Mutational analysis of a minibinder against a TIGR01244 family phosphatase

Target, a TIGR01244 family phosphatase from Alphaproteobacteria: MSADTARLPAALRQVANGIFVSGQVLPEHVAALAEAGYTTIICNRPDHEAPGQPTAAEIEAEAGKQGIAFYFVPVGQAGITRDMVDTMQKALSEADGLVLAYCRSGARSAHMCTFARP

Starting binder, 67 residues: MSRKEIRRALNRLFEFLLRKLNEVIKEEDDVRDSGRDDGDKRAILDVLSAIATEFIAAQRKVQAALQ

Co-folded model of the target and the binder:
Amino acid sequence: MSADTARLPAALRQVANGIFVSGQVLPEHVAALAEAGYTTIICNRPDHEAPGQPTAAEIEAEAGKQGIAFYFVPVGQAGITRDMVDTMQKALSEADGLVLAYCRSGARSAHMCTFARP
Amino acid sequence: MSRKEIRRALNRLFEFLLRKLNEVIKEEDDVRDSGRDDGDKRAILDVLSAIATEFIAAQRKVQAALQ
């Protein structure tokens, strides 16, 4: 199946059992994520990093329409903090399906998942 | 050294390692945003990612010791 389409976020990859990371999620991606079995989206990208970037609130609203749990755990220029890791751990522990964590490229999200996974 | 002093030292070590992790993450961003060709970026980012993973592993060991 050549379903490598604009329906899903760029750079989508698995980093642990049931845990995936990607670049920026767009509002139009959320329904396809729900169809694919994602039950949790975690945003690690601060708002306003780039022109035209959807806000976390816009993605949260789309996630809500699909019944997807949403967590906002932004990792900005000051870097990762203990509190962020704690919140990330809580988000991962509450997940009951596939998890997608995203930032600009997926790299910050991958580090957060590595730090926070059981 | 008292138990309280040991905990304080472990917390300082955790914070030190966290600062180093954040320096690596900053370097990843700088490499990603550089003018290097994609092959060079991938090679450098693979090394930086591996280093970040080792810092995270060390921090998780310190956290376990604090429990």

The site comprised a target loop around G79, I80 and T81, the neighbouring helical residue R82, and a stretch from R104 to P118 that presented H111, T114 and F115 on a helix. Binder helix 1 ran from target R82 past I80 and H111 to R104, while helix 2 lay against target H111, T114 and F115. All structures and binding outcomes described here were computed, not measured. Each trial mutated the working design, meaning the best design up to that point.

Trial 1. V62I changed a helix 2 residue that had no steady contact with the target. The predicted binding verdict was an improvement, and V62I entered the working design. The isoleucine made no steady contact either, so the contacts did not explain the gain.

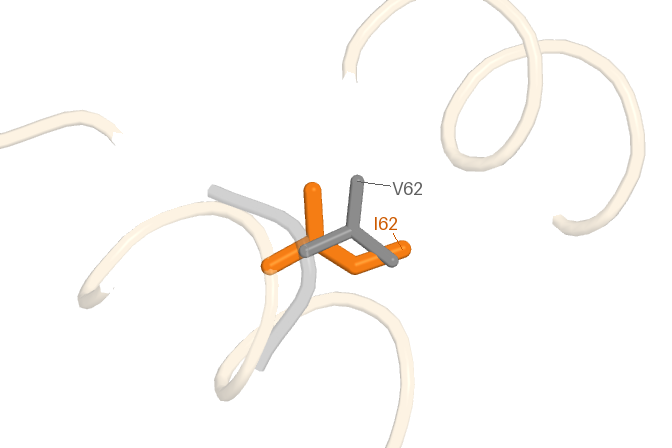
Binder V62I, with no target residue near enough to draw; close-ups show the old side chain in gray, the new one in orange and target residues in blue. Each close-up shows one of several predicted models, with close polar atoms joined by dashes; some don't hold up in repeat predictions, and the text doesn't count them.

Trial 2. N22L+R32Q altered helix 1, where N22 packed against target G79 and hydrogen-bonded to the I80 backbone, and R32 grazed target S105 and A107. The pair appeared to impair predicted binding severely and was dropped. No reliable pose emerged. Leucine cannot supply the asparagine's hydrogen bond, a possible cause, although the mutations were not separated.

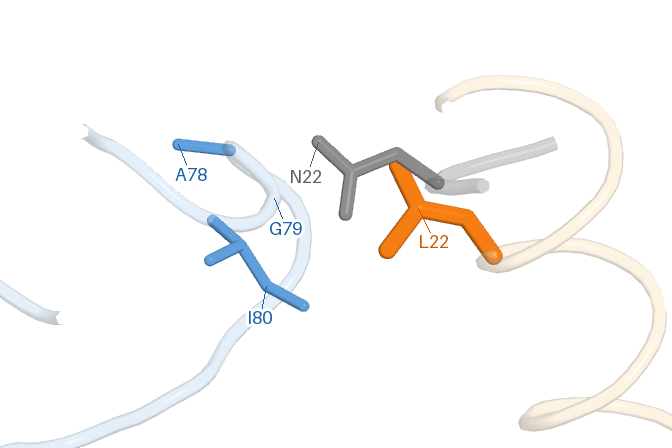
Binder N22L with target A78, G79 and I80.

Trial 3. Q59N shortened a helix 2 side chain that rested on target F115. Set against the working design, the variant was predicted to be a far weaker binder. N59 still touched F115 and now hydrogen-bonded to its backbone, while binder R60 lost both its bond and its packing there. The asparagine may have displaced a more useful interaction.

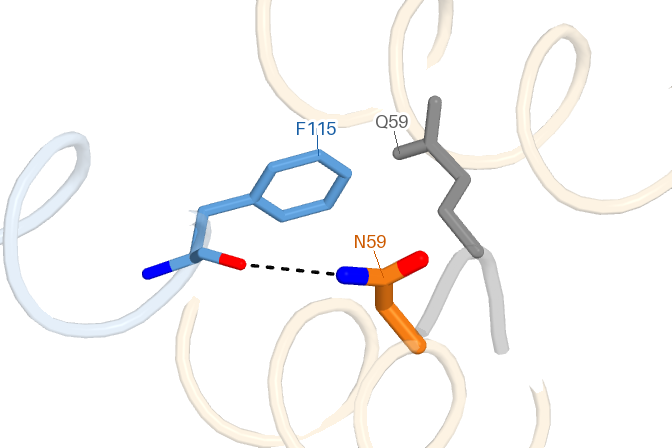
Binder Q59N with target F115.

Trial 4. I56F placed an aromatic ring in helix 2, where isoleucine sat against target H111, T114 and F115. According to the prediction, the variant bound far worse than the working design. It could not be placed on the target with confidence, which suggested that the ring did not fit the space.

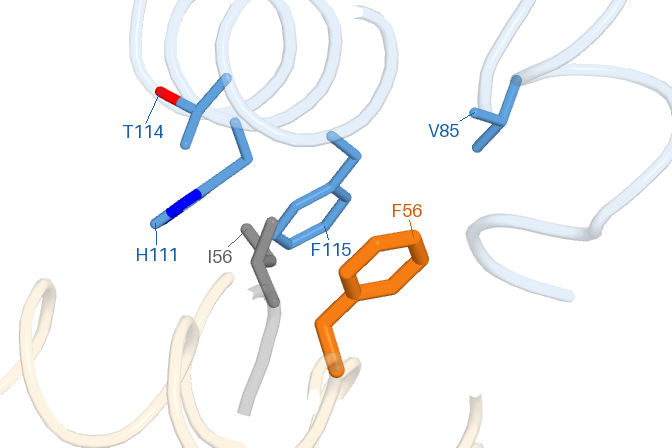
Binder I56F with target V85, H111, T114 and F115.

Trial 5. R60M replaced a helix 2 arginine that lay on target F115 and hydrogen-bonded to the backbone of F115 and R117, close to the positive charge of R117. The variant was a much weaker predicted hit than the working design. M60 kept only the F115 packing, and the pose shifted: binder D29 gained a salt bridge to target R104, while binder N11 and E15 lost their bonds to target R82. The arginine's backbone bonds probably outweighed any charge repulsion.

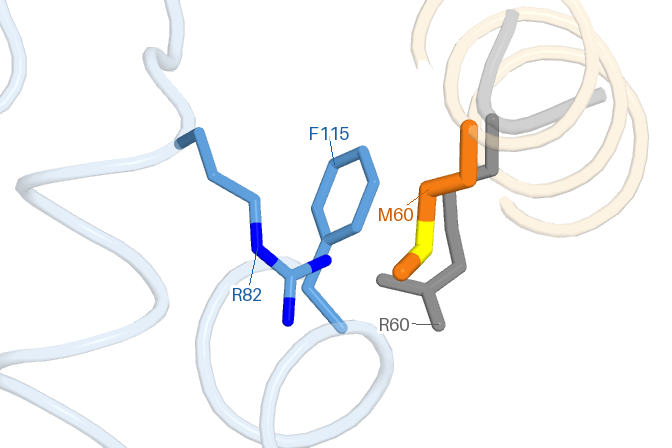
Binder R60M with target R82 and F115, the old binder laid onto the new pose.

Trial 6. N22M exchanged the asparagine bonded to the target I80 backbone for a longer, nonpolar residue. Modelled binding deteriorated sharply. M22 spread over target V75, G76, G79 and I80, but the hydrogen bond was gone and binder I25 no longer touched I80. Wider packing apparently could not make up for these losses.

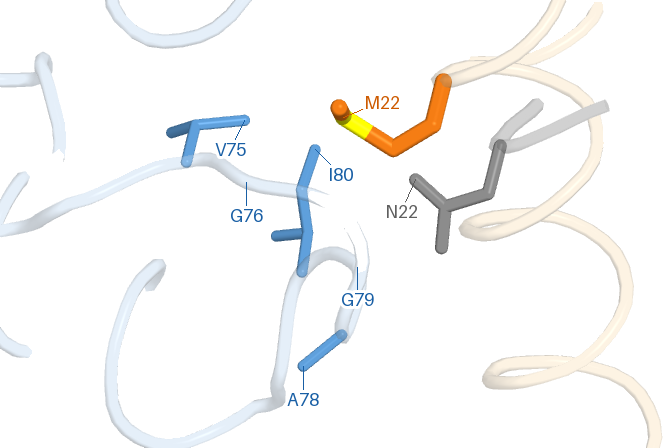
Binder N22M with target V75, G76, A78, G79 and I80.

Trial 7. L18I moved the branch point of a helix 1 side chain that contacted target I80 and T81. The computed verdict was much worse binding. I18 kept I80 but exchanged T81 for F115. Leucine's shape may have suited the loop better, and isoleucine is also generally less favorable in a helix.

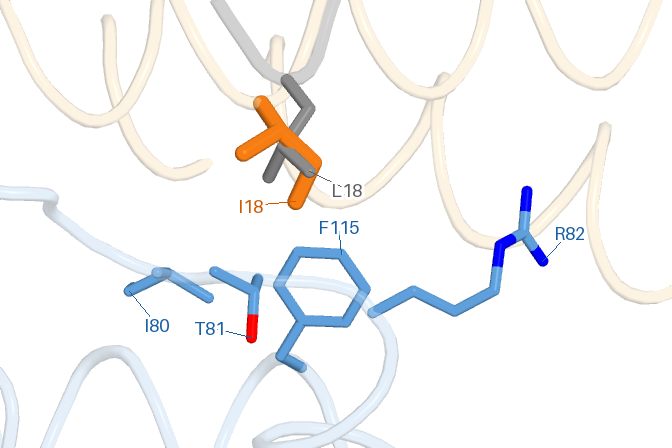
Binder L18I with target I80, T81, R82 and F115.

Trial 8. A58G removed a helix 2 methyl group that had no lasting target contact. In the model, it appeared to impair binding greatly. G58 likewise stayed off the target, and the contacts offered no explanation. Glycine's flexibility may have destabilized the helix carrying binder I56, Q59 and R60.

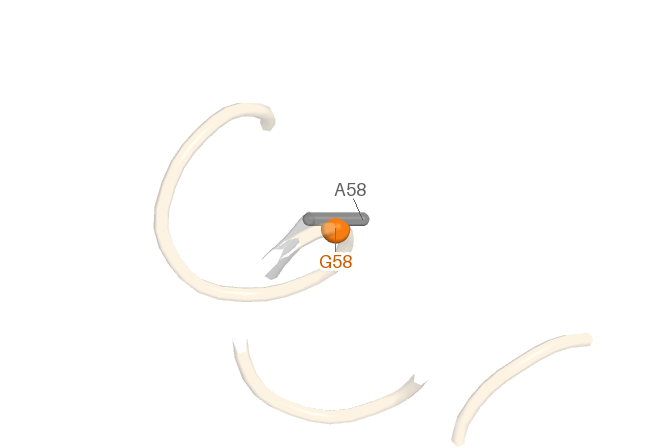
Binder A58G, with no target residue near enough to draw.

Trial 9. I56H put a polar ring in place of the isoleucine against target H111, T114 and F115. Compared with the working design, this was a far weaker binder by prediction. H56 kept those partners and added a hydrogen bond to H111, but binder F14 and R60 stopped packing against target F115. Together with I56F, this suggested that the position preferred a compact aliphatic side chain to a ring.

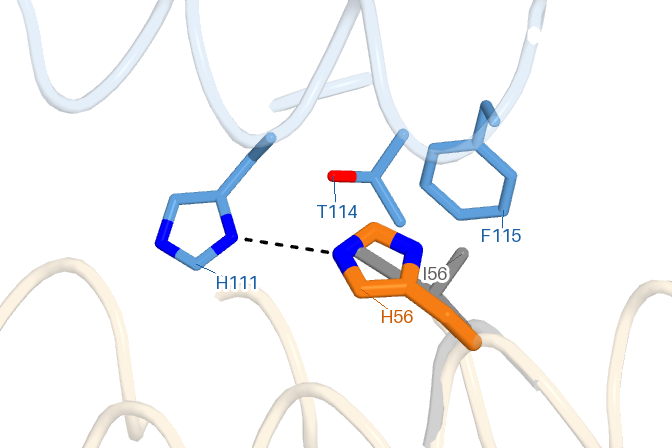
Binder I56H with target H111, T114 and F115.

Trial 10. N22Y introduced a large aromatic residue where asparagine met target G79 and the I80 backbone. The prediction had it binding far worse than the working design. Y22 lay broadly across the loop and hydrogen-bonded to the backbone of target G76 and Q77. As with N22M, however, target I80 lost its bond to position 22 and its contact with binder I25, so the location of a bond seemed to matter more than the extent of contact.

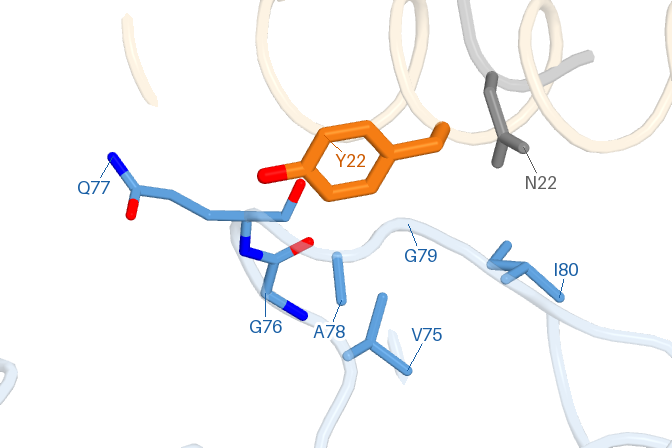
Binder N22Y with target residues V75 through I80.

Trial 11. A9E+Q59N combined a helix 1 mutation at a position without steady target contact with shortening of the glutamine on target F115. The result was a far weaker computed hit than the working design. E9 found no steady partner, and the contact changes repeated those of Q59N alone, which was probably enough to account for the loss.

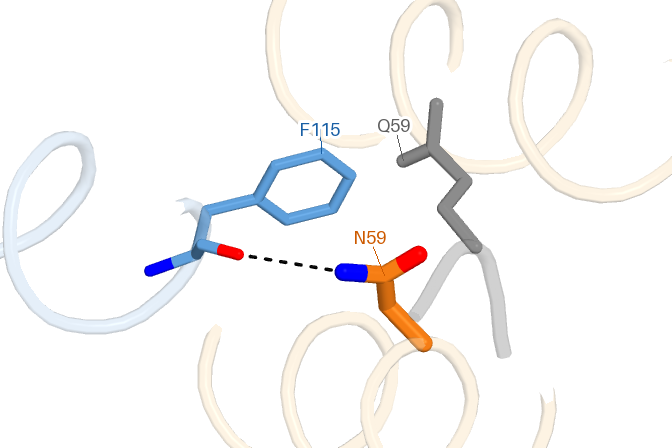
Binder Q59N with target F115.

Trial 12. F14M removed the helix 1 ring that leaned on target R82 and F115. Predicted binding deteriorated greatly, and the model settled on no dependable pose. A flexible methionine presumably could not replace the broad, flat surface that phenylalanine offered to an arginine and another ring.

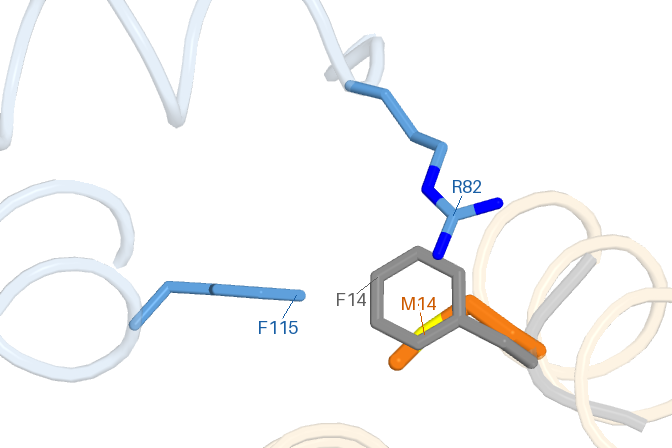
Binder F14M with target R82 and F115.

Trial 13. F14S replaced the same ring, against target R82 and F115, with a small polar group. The modelled verdict was far weaker binding. S14 had no steady target contact, and binder N11 lost its hydrogen bond to R82. Both substitutions at position 14 pointed to a need for aromatic bulk.

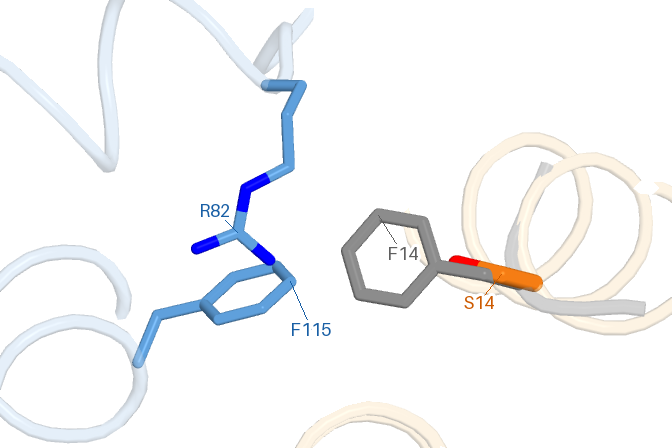
Binder F14S with target R82 and F115.

Trial 14. E15Q+I56F neutralized the helix 1 glutamate salt-bridged to target R82 and enlarged the residue against target H111, T114 and F115. The combination appeared to impair computed binding severely, and its pose was uncertain. Because I56F alone had behaved similarly, the cost of E15Q could not be judged.

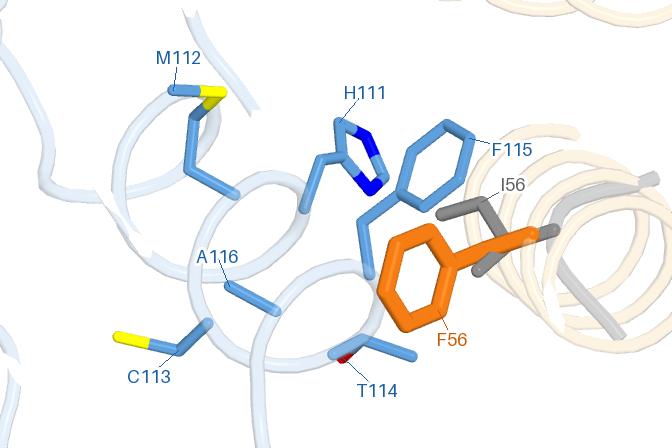
Binder I56F with target residues H111 through A116, the variant laid onto the earlier design's pose.

Trial 15. N22M+R32W replaced the asparagine bonded to target I80 and the arginine that brushed target S105 and A107. Relative to the working design, the variant was expected to be a much weaker binder. M22 touched target V75 and G79, and W32 touched target A11 and S105. Binder I25 again left target I80, and binder E15 lost its salt bridge to target R82. The tryptophan apparently did not offset the loss already seen with N22M.

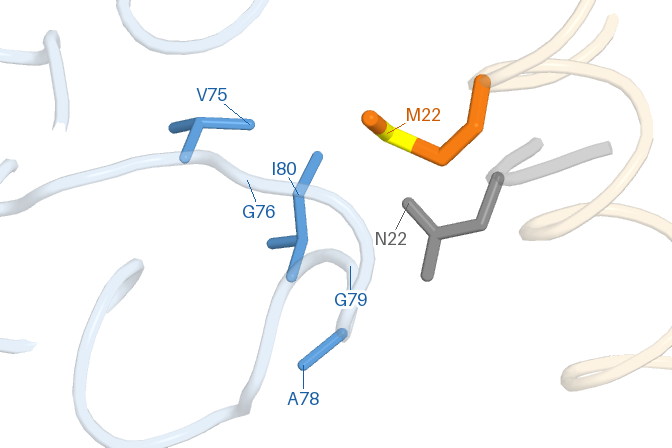
Binder N22M with target V75, G76, A78, G79 and I80.

Trial 16. D29E lengthened an acidic helix 1 residue that had no steady target partner. According to the prediction, the variant bound better than the working design, and D29E was carried forward alongside V62I. E29 formed salt bridges with target R104 and R108, and binder R32 settled against target S105. The extra methylene probably brought the same negative charge within reach of this basic patch.

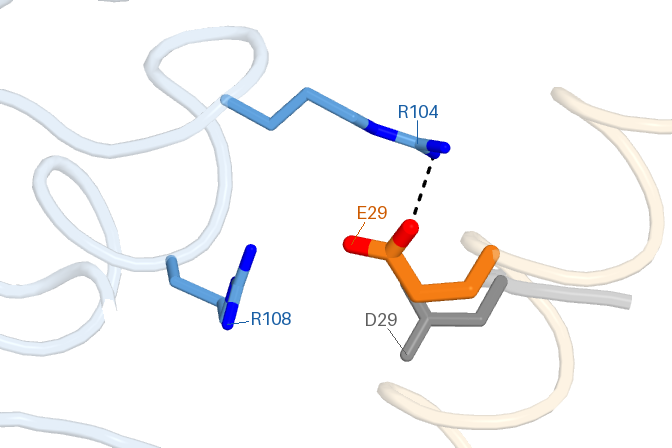
Binder D29E with target R104 and R108.

Trial 17. L18F enlarged the leucine lying on target I80 and T81. The variant was a weaker predicted hit than the working design and was not kept. F18 retained both partners and also reached target R82 and F115. The ring may have crowded a surface already occupied by binder F14, though the contacts alone did not explain the decline.

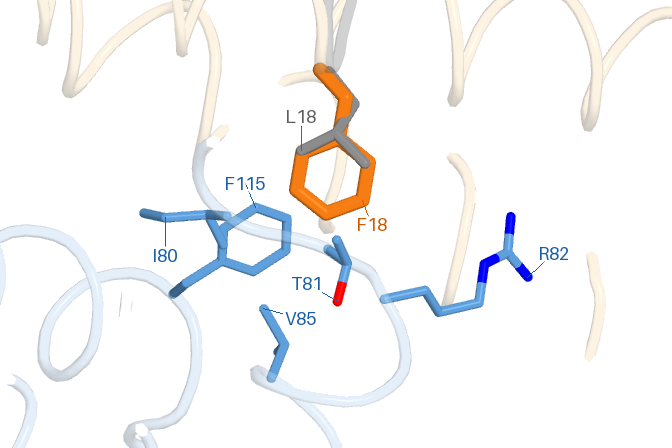
Binder L18F with target I80, T81, R82, V85 and F115.

Trial 18. I25M+Q59L changed the helix 1 isoleucine against target I80 and H111 and the helix 2 glutamine against target F115. Predicted binding improved, and both mutations were kept. M25 retained its partners and extended to target R108, L59 stayed on F115, and binder Q63 gained a hydrogen bond to target Q89. Methionine's reach may have helped, as may a nonpolar leucine that, unlike asparagine, could not compete for the F115 backbone. Neither mutation was tested alone.

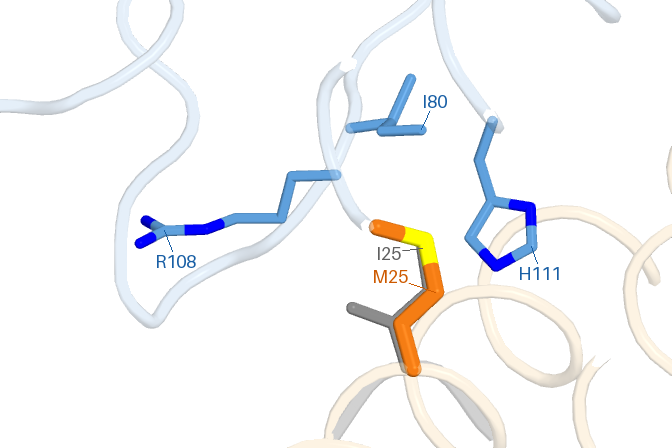
Binder I25M with target I80, R108 and H111.

The best design overall carried I25M+D29E+Q59L+V62I and was predicted to bind far better than the starting design. Its interface was modelled with confidence, and in it binder E29 kept the salt bridge to target R104 but not the one to R108.

Final binder: MSRKEIRRALNRLFEFLLRKLNEVMKEEEDVRDSGRDDGDKRAILDVLSAIATEFIAALRKIQAALQ

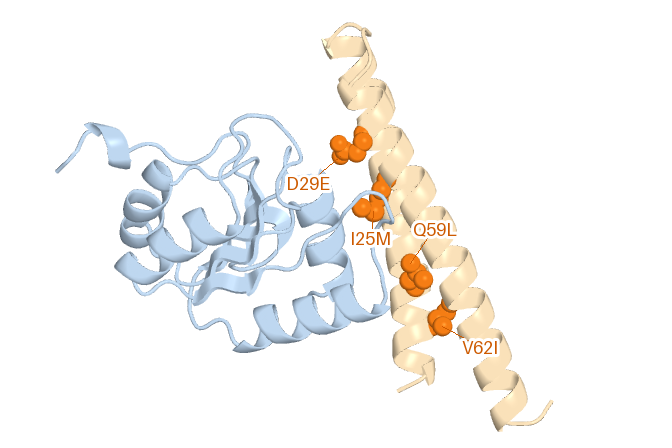
The whole final complex, with the target in pale blue, the binder in pale orange and side chains that differ from the start as orange spheres.

The predictions favored a closely fitted hydrophobic centre over target I80, H111 and F115. On the binder, this meant phenylalanine at 14, leucine at 18 and isoleucine at 56, with methionine at 25 and leucine at 59 supported as a pair. They also favored polar side chains that bonded to exposed target backbone: binder N22 to I80, and binder R60 to F115 and R117. Acidic binder residues matched the flanking target arginines, with E15 at R82 and glutamate preferred to aspartate at 29 for reaching R104. Isoleucine was preferred to valine at binder position 62 for reasons the contacts did not reveal.

The binder changes to avoid, by these predictions, were rings at 56, loss of the ring at 14, reshaping of the leucine at 18, nonpolar or bulky residues at 22, asparagine at 59, methionine at 60 and glycine at 58. Added contacts tended to accompany better predicted binding when the existing backbone bonds and central packing stayed intact, and were no guarantee of it even then.